# Side-chain replacements in a minibinder against an archaeal VapC ribonuclease

Target, the archaeal ribonuclease VapC: MIILDTDILIEIFDKKSQKGDQTLERIEQSGEDIAITSLSLHEILYGVSKFGKKRIAAVEKLETIDFCKEDAILSAHLELDAEQKGRPLSRIDAMIAAIALNRKSKLYTFNQKHFHSIPKVSLF

Starting minibinder, 94 residues: MVDERELDILARIQLIKYIKRLALGKFGGNPELWKKNKEAVIKDAKEKGLEDYVDIVIEELKKNPEEYKSIAKGDKEATAKLLKVVMERAKARR

Predicted complex (target, then binder):
């Protein structure tokens, strides 16, 4: 399974760009199941409302993985461990990484640097 | 309301799972799994507005079993190939 981060969703749904077309084509060629997180859904909906953009109703219909108890436990450890190693991880990135790890899934993001401090995370 | 472009993007993402589940049901050797997987996919597709795409998937699996039966064994190339065919046929119906 591939989990799409927020920046991927913005690129394919919002921007109508060549980069968005190439991104979507890569997803199609993977032949893998696709999901998003409830956290990315929140970020999209918040950003749309805050900046007065056209609502992207299709994002709400994507397969969405909730942030559950097991994700909360793991993300707290990931965030604290990164902080203690001097490479702090944002709260939301720690939460998304935990979701991906607990489901043994690949994370697709343009911001791969943000996740290099979590060596077990598989990046697509 | 999901517009036509957004619906196509949603289909290109979601059909991968539908294709895999339908192929597993059709070619996995269990007839009851075919009925079960078809019912589940059609129900989810109704909720997403993807029924027409799913109808084309079912038609292609019936029409070209030798080309697509390997999808039931995890053939990602065949999955991607079928997805392209379904999207082309859906576009041609409009």
């Amino acid at each position: 399974m591939i989990i799409l981060d927020t920046d991927i969703l913005i690129e394919i749904f919002d921007k109508k760009s060549q980069k968005g077309d190439q991104t979507l084509e890569r997803i199609e060629q993977s032949g893998e199941d696709i999901a998003i997180t409830s956290l990315s859904l929140h970020e999209i909906l918040y950003g749309v409302s805050k900046f007065g953009k056209k609502r992207i109703a299709a994002v709400e219909k994507l397969e969405t993985i909730d942030f559950c108890k097991e994700d909360a436990i793991l993300s707290a450890h990931l965030e604290l461990d990164a902080e203690q190693k001097g490479r702090p991880l944002s709260r939301i990135d720690a939460m998304i990484a935990a979701i991906a790890l607990n489901r043994k899934s690949k994370l697709y993001t343009f911001n791969q640097k943000h996740f290099h401090s979590i060596p077990k995370v598989s990046l697509f | 309301m999901v517009d036509e472009r957004e619906l196509d993007i949603l289909a290109r993402i979601q059909l991968i799972k539908y294709i895999k589940r339908l192929a597993l049901g059709k070619f996995g050797g269990n007839p009851e799994l075919w009925k079960k997987n078809k019912e589940a996919v059609i129900k989810d597709a109704k909720e997403k507005g993807l029924e027409d795409y799913v109808d084309i998937v079912i038609e292609e699996l019936k029409k070209n079993p030798e080309e697509y039966k390997s999808i039931a064994k995890g053939d990602k190339e065949a999955t991607a190939k079928l997805l392209k065919v379904v999207m082309e046929r859906a576009k041609a119906r409009r």

The binder's first helix lies across a hydrophobic patch formed by target F13, L24, I34 and L62. Around it are acidic target residues, including E28, E32, D33 and E63, and the basic K16 and K61. The binder's second helix reaches target K61, and its fifth covers target residues 28 to 32.

All structures and effects described here are computed, and none has been measured in an experiment. Each variant carries replacements in the binder and is compared with the parent sequence, the best design up to that point.

## 1. E6->W/Q14->H

E6->W/Q14->H is expected to reduce affinity sharply. Binder E6 hydrogen-bonds to the backbone of target A57 and A58. Tryptophan loses these bonds and spreads across target F13, K54 and R55, while binder V2 loses its packing. H14 gains a bond to the target K61 backbone. The bulky indole may crowd the binder's N-terminus, though either replacement could contribute.

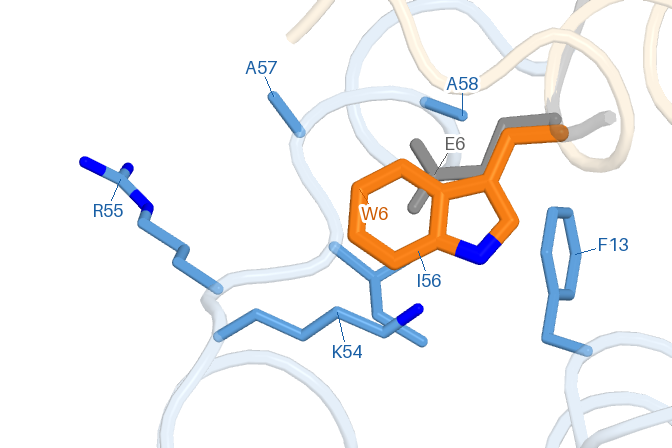
E6->W near target F13 and residues 54 to 58, with the old side chain gray, the new one orange and the target blue. These views use one predicted model apiece and draw its polar contacts as dashes; the text goes by what most predictions agree on, which may be fewer bonds.

## 2. D3->G/D44->R/E47->H

D3->G/D44->R/E47->H is expected to leave affinity essentially unchanged. Glycine removes the salt bridge from binder D3 to target K54, and position 44 makes no steady contact with either side chain. H47 keeps the bond to target K61, which uses the binder's backbone and so need not depend on the side chain.

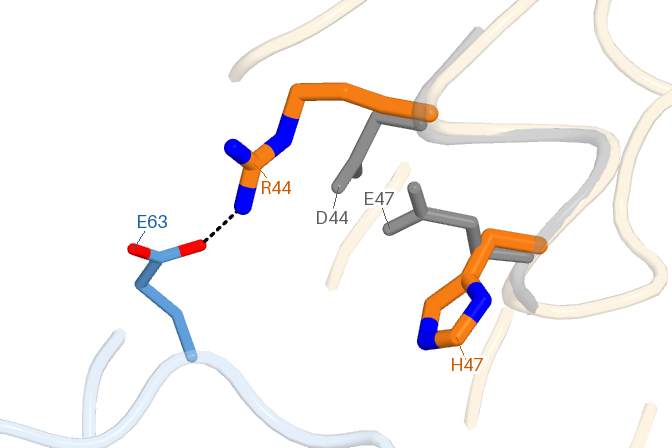
E47->H and D44->R with target E63.

## 3. E6->H/K48->L/K84->L

A reduction in affinity is expected for E6->H/K48->L/K84->L. Binder H6 turns toward target F13 and gives up A57 and A58. L48 still packs against target K61, and position 84 loses only a marginal contact. Position 6 changes most and is the likeliest cause. The parent sequence is kept.

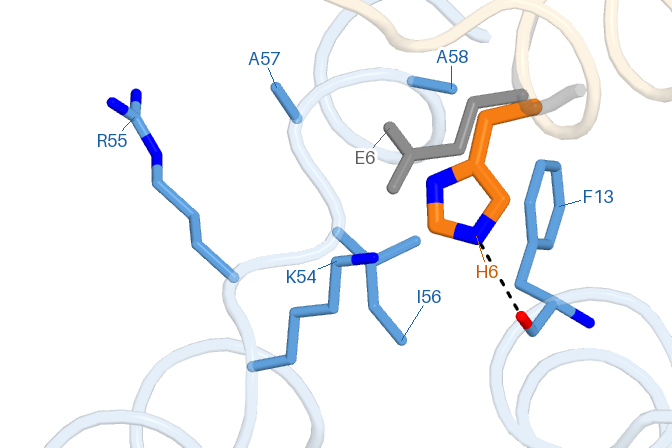
E6->H with target F13 and residues 54 to 58.

## 4. E6->L/I9->V/I13->Y

E6->L/I9->V/I13->Y is expected to reduce affinity severely, and no reliable binding arrangement emerges. In the parent, binder I13 sits among target F13, L24, I34 and L62. Tyrosine may be too large for that space, but the simultaneous changes at positions 6 and 9 leave the cause open.

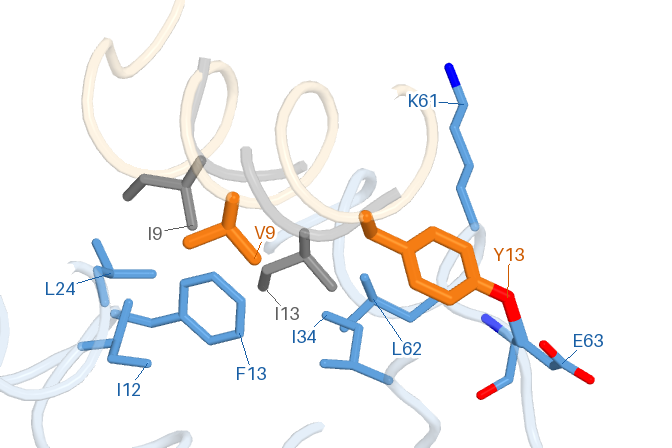
I13->Y and I9->V with target I12, F13, L24, I34 and L62.

## 5. V2->A/K17->R/A92->K

Expected affinity holds level with V2->A/K17->R/A92->K. Binder R17 trades lysine's salt bridge with target E63 for one with D33 and adds a hydrogen bond to the target I34 backbone. Meanwhile binder A2 loses contact with target A57, A58 and K61, and binder E6 loses its backbone bonds. Gains and losses may cancel; K92 lies off the interface.

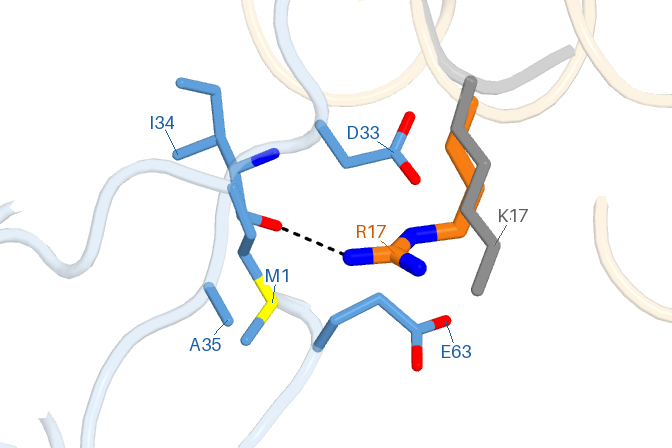
K17->R with target D33, I34 and E63.

## 6. I9->A/I13->V/Q14->E

I9->A/I13->V/Q14->E is expected to bind about as well as the parent sequence. Binder A9 retains only target F13, and V13 retains target I34 and L62. E14 bonds to the backbone of target E63 despite their like charges. Smaller aliphatic residues seem tolerable here, perhaps helped by new salt bridges from binder D3 and R5 to target K16 and D21, respectively.

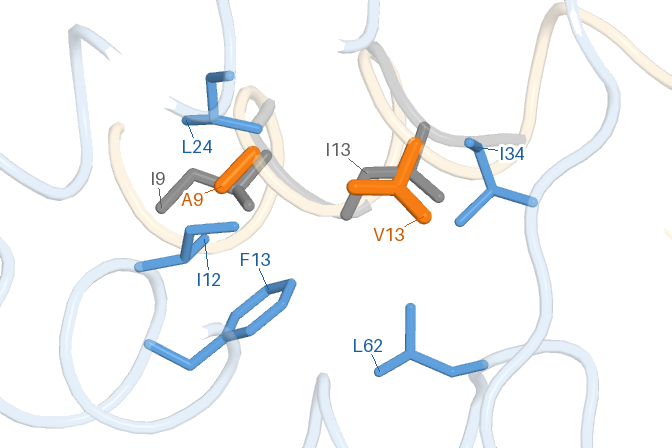
I13->V and I9->A with target I12, F13, L24, I34 and L62.

## 7. R5->N/R12->Y

R5->N/R12->Y is expected to reduce affinity. Binder N5 loses arginine's hydrogen bonds to the backbone of target I12 and F13. Y12 preserves packing on target L24 and E28 but, being neutral, cannot form the E28 salt bridge. Binder I13 also loses target F13 and L24, suggesting a looser fit over the patch.

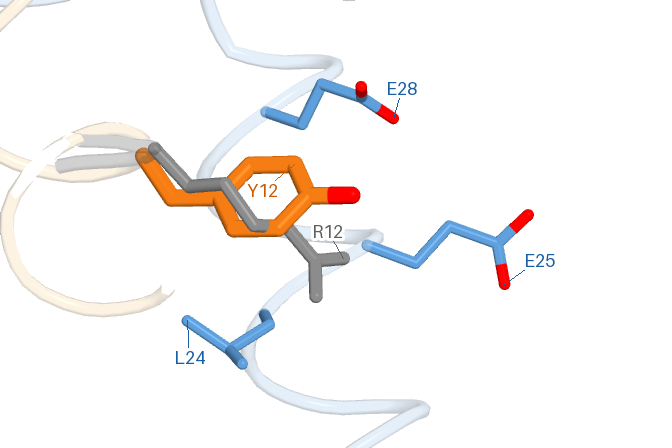
R12->Y with target L24, E25 and E28.

## 8. E6->K/R12->Y

Affinity is expected to fall with E6->K/R12->Y. Binder K6 moves to target R55, and V2 loses its packing on target A57, A58 and K61. Y12 again lacks the salt bridge to target E28. Both positions have now changed in several unfavorable variants, but never alone.

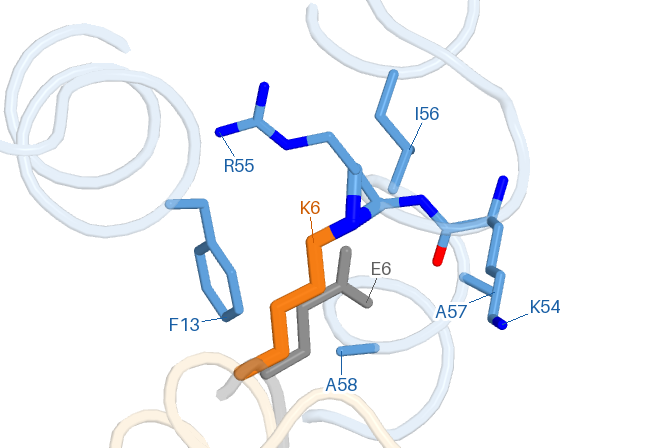
E6->K with target F13 and residues 54 to 58.

## 9. K20->M/K84->Q

No appreciable change in affinity is expected from K20->M/K84->Q. Methionine removes binder K20's salt bridge to target D33 and only grazes the surface, while Q84 has no steady contact. The bridge appears dispensable, possibly because an ion pair at the rim competes with water.

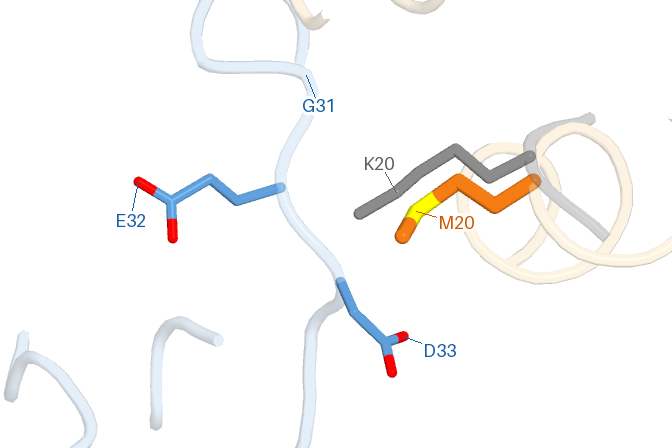
K20->M with target G31, E32 and D33.

## 10. Q14->Y/I16->L/K17->Y

The variant Q14->Y/I16->L/K17->Y is expected to reduce affinity. Binder Y14 gains bonds to the backbone of target I34 and E63, but L16 leaves target G31 and E32 for E28, and Y17 loses the salt bridge to target E63. Binder I13 also loses target L62. The added hydrogen bonds apparently fail to compensate.

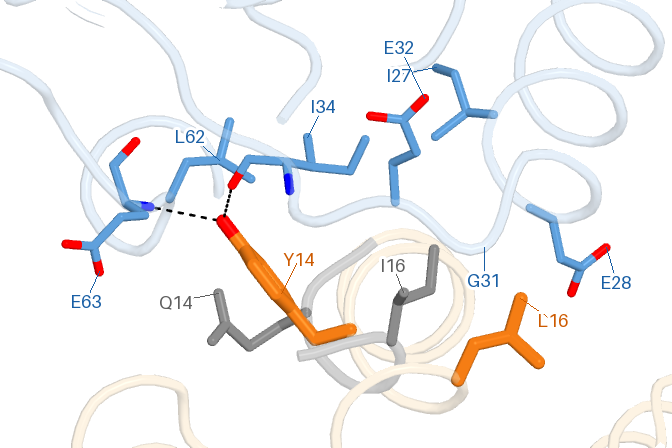
I16->L and Q14->Y with target E28, G31, E32, I34, L62 and E63.

## 11. R5->N/K20->E/E47->A

R5->N/K20->E/E47->A is expected to lower affinity. Binder N5 only brushes target K16, while A47 keeps its backbone bond to target K61. E20 places a negative charge beside target D33. Since methionine was tolerated there, repulsion is more plausible than the lost bridge as a cause, alongside the contacts lost at position 5.

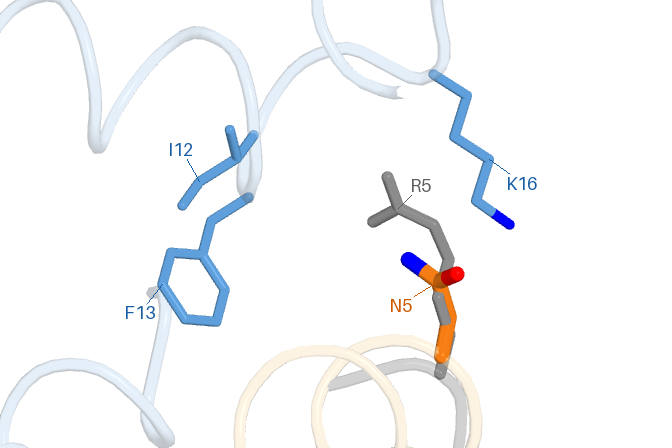
R5->N with target I12, F13 and K16.

## 12. I13->E/K76->I

A large reduction in affinity is expected for I13->E/K76->I, and the complex has no dependable predicted arrangement. In the parent's orientation, binder E13 would bury a carboxylate among hydrophobic target side chains, which is generally costly. Isoleucine also removes binder K76's salt bridge to target E32, so the two effects cannot be separated.

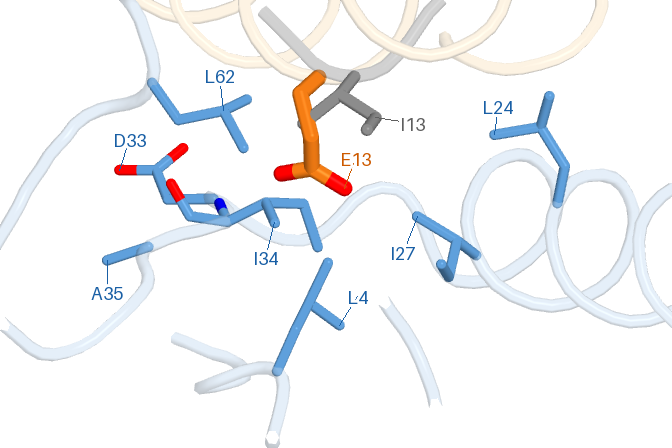
I13->E laid onto the parent's pose, with target L4, L24, I27, I34 and L62.

## 13. I16->V/K17->Y

With I16->V/K17->Y, expected affinity stays near that of the parent sequence. Binder V16, β-branched like isoleucine, keeps target G31 and E32. Y17 packs on target D33 without a salt bridge. Its tolerance here suggests that variant 10 suffered from Y14, L16 or the combination.

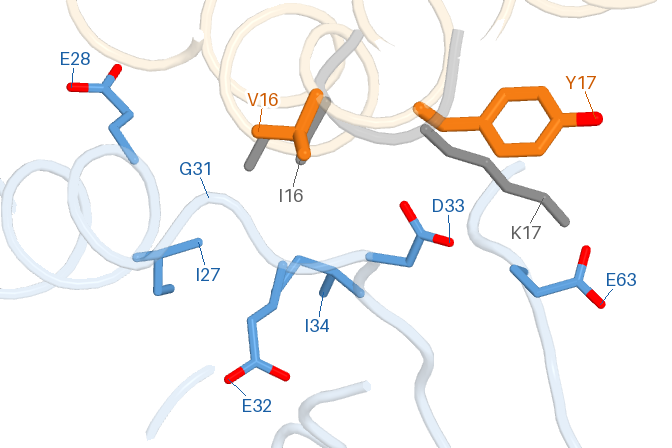
I16->V and K17->Y with target G31, E32, D33 and E63.

## 14. V2->M/K17->R

V2->M/K17->R is expected to enhance affinity and becomes the parent sequence. Binder M2 keeps the packing on target A57, A58 and K61, although binder E6 loses A58. R17 uses its broad guanidinium group to pair with target D33, and also bonds to the target I34 backbone. Comparison with variant 5 suggests that arginine helps when position 2 stays engaged, but methionine may contribute in its own right.

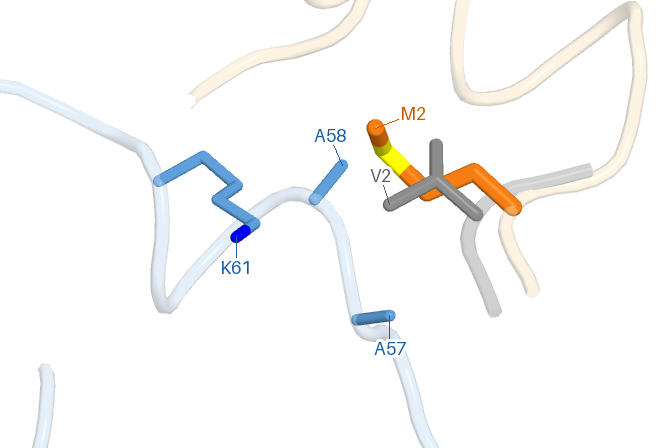
V2->M with target A57, A58 and K61.

## 15. R5->E/I9->A/T79->V

Enhanced affinity is expected from R5->E/I9->A/T79->V, which is carried forward as the parent sequence. Binder E5 exchanges arginine's backbone bonds for a salt bridge with target K16, which binder D3 now joins. A9 touches only target F13, V79 stays on target G31, and binder E6 regains target A58. Charge pairing with K16 could explain why glutamate fares differently from asparagine, though no replacement is isolated.

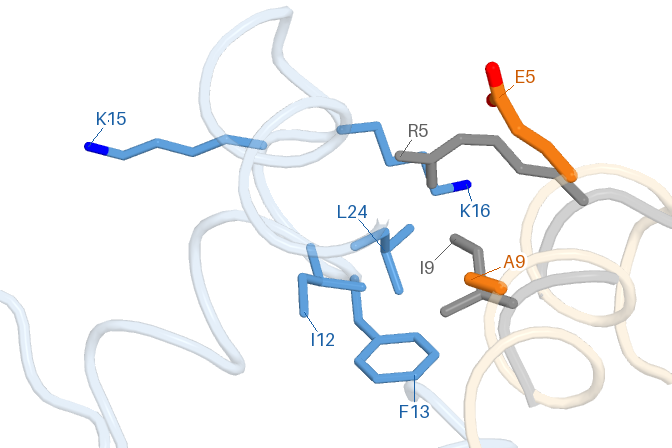
R5->E and I9->A with target I12, F13, K15, K16 and L24.

## 16. K35->R/D55->E/A80->P

K35->R/D55->E/A80->P is expected to be neutral for affinity. Binder positions 35 and 55 make no steady target contact, and P80 packs on target Q29 as alanine does. Binder K76 loses packing on target G31 and E32, while binder K48 gains a salt bridge to target E63. The parent sequence is retained.

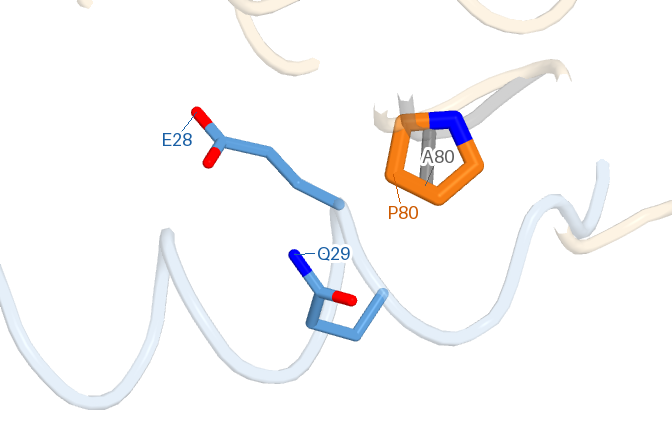
A80->P with target E28 and Q29.

## 17. S70->A/A80->P

Little difference in affinity is expected with S70->A/A80->P. Binder position 70 is off the interface, and P80 again touches target Q29. Binder K76 loses the same packing, this time without a new bridge from K48. Proline can distort a helix, yet this part of the interface seems to tolerate it.

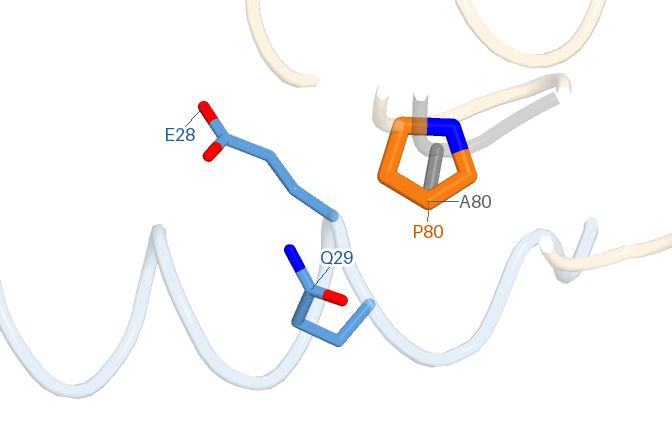
A80->P beside target E28 and Q29.

## 18. L10->M/R12->K/R17->E

L10->M/R12->K/R17->E is expected to reduce affinity. Binder M10 loses target L62, and K12 keeps the salt bridge to target E28 but not the one arginine now makes with D21. E17 forfeits the bonds to target D33 and I34. Placing an acid near acidic D33 and E63 plausibly costs most, although all three replacements shed contacts.

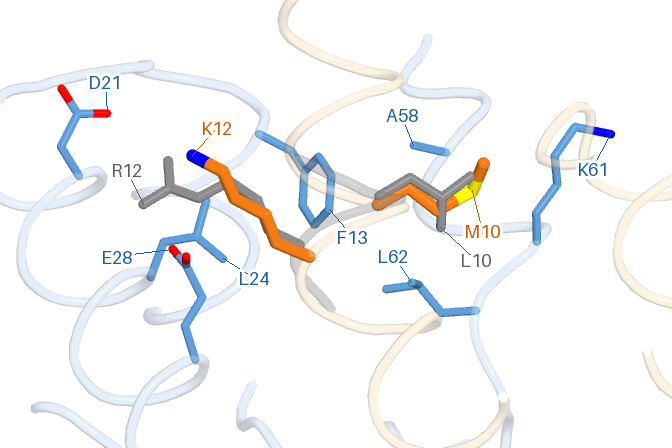
L10->M and R12->K with target D21, L24, E28, A58, K61 and L62.

## 19. Q14->N/I16->F

Affinity is expected to drop steeply with Q14->N/I16->F. The shorter binder N14 loses glutamine's hydrogen bond to target E63. F16 keeps target G31 but loses I27 and E32, and neighboring binder R17 loses its salt bridge to target D33. The ring may fit poorly where compact, branched side chains sit well, though N14 could share responsibility.

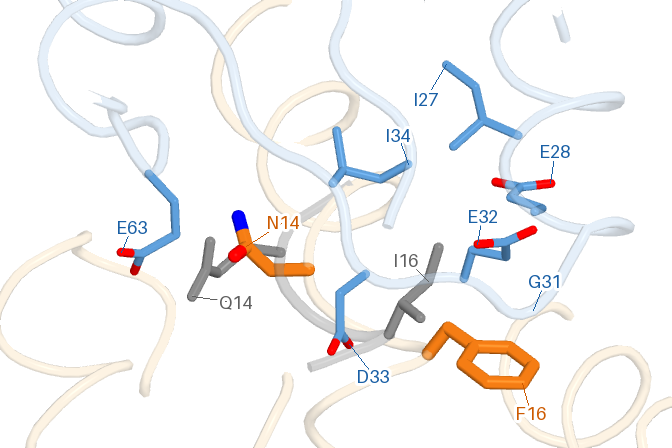
I16->F and Q14->N with target I27, G31, E32, D33 and E63.

## The resulting design

The best design overall is variant 15, which carries V2->M/R5->E/I9->A/K17->R/T79->V. It has a confidently predicted interface and is expected to bind more tightly than the starting minibinder.

Final sequence: MMDEEELDALARIQLIRYIKRLALGKFGGNPELWKKNKEAVIKDAKEKGLEDYVDIVIEELKKNPEEYKSIAKGDKEAVAKLLKVVMERAKARR

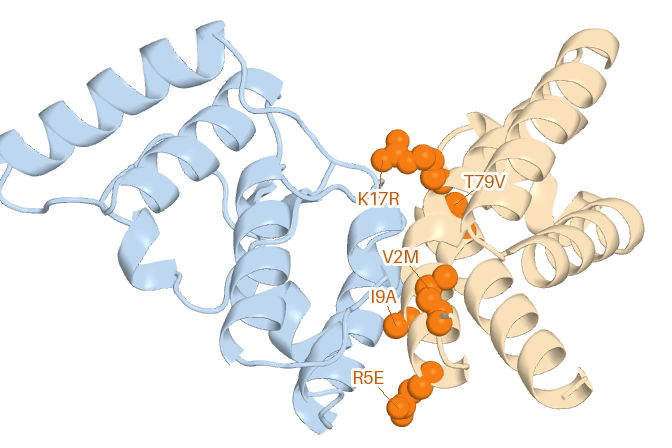
The final complex, with the target pale blue, the binder pale orange and side chains that differ from the start as orange spheres.

## What the target asks of a binder

Because the replacements come in groups, these preferences are inferences. At the center, the predictions favor aliphatic residues on the binder's first helix: isoleucine or valine at 13 against target I34 and L62, leucine at 10 beside it, and isoleucine or valine at 16 over target G31 and E32. Alanine suffices at 9, and methionine at 2 covers target A57, A58 and K61.

Around this core, the predictions favor complementary charge. Binder R12 pairs with target D21 and E28, binder R17 with target D33, and binder D3 and E5 with target K16. Glutamate is favored at 6, beside target residues 56 to 58, since every variant replacing it is expected to reduce affinity. Binder Q14, which bonds to target E63, is also worth retaining. The fifth helix supports the edge of the site and accepts several changes.

The predictions argue against aromatic or acidic residues at binder position 13, leucine or phenylalanine at 16, asparagine at 5, replacing R12, and acids at 17 or 20, where they face the target's own negative charge.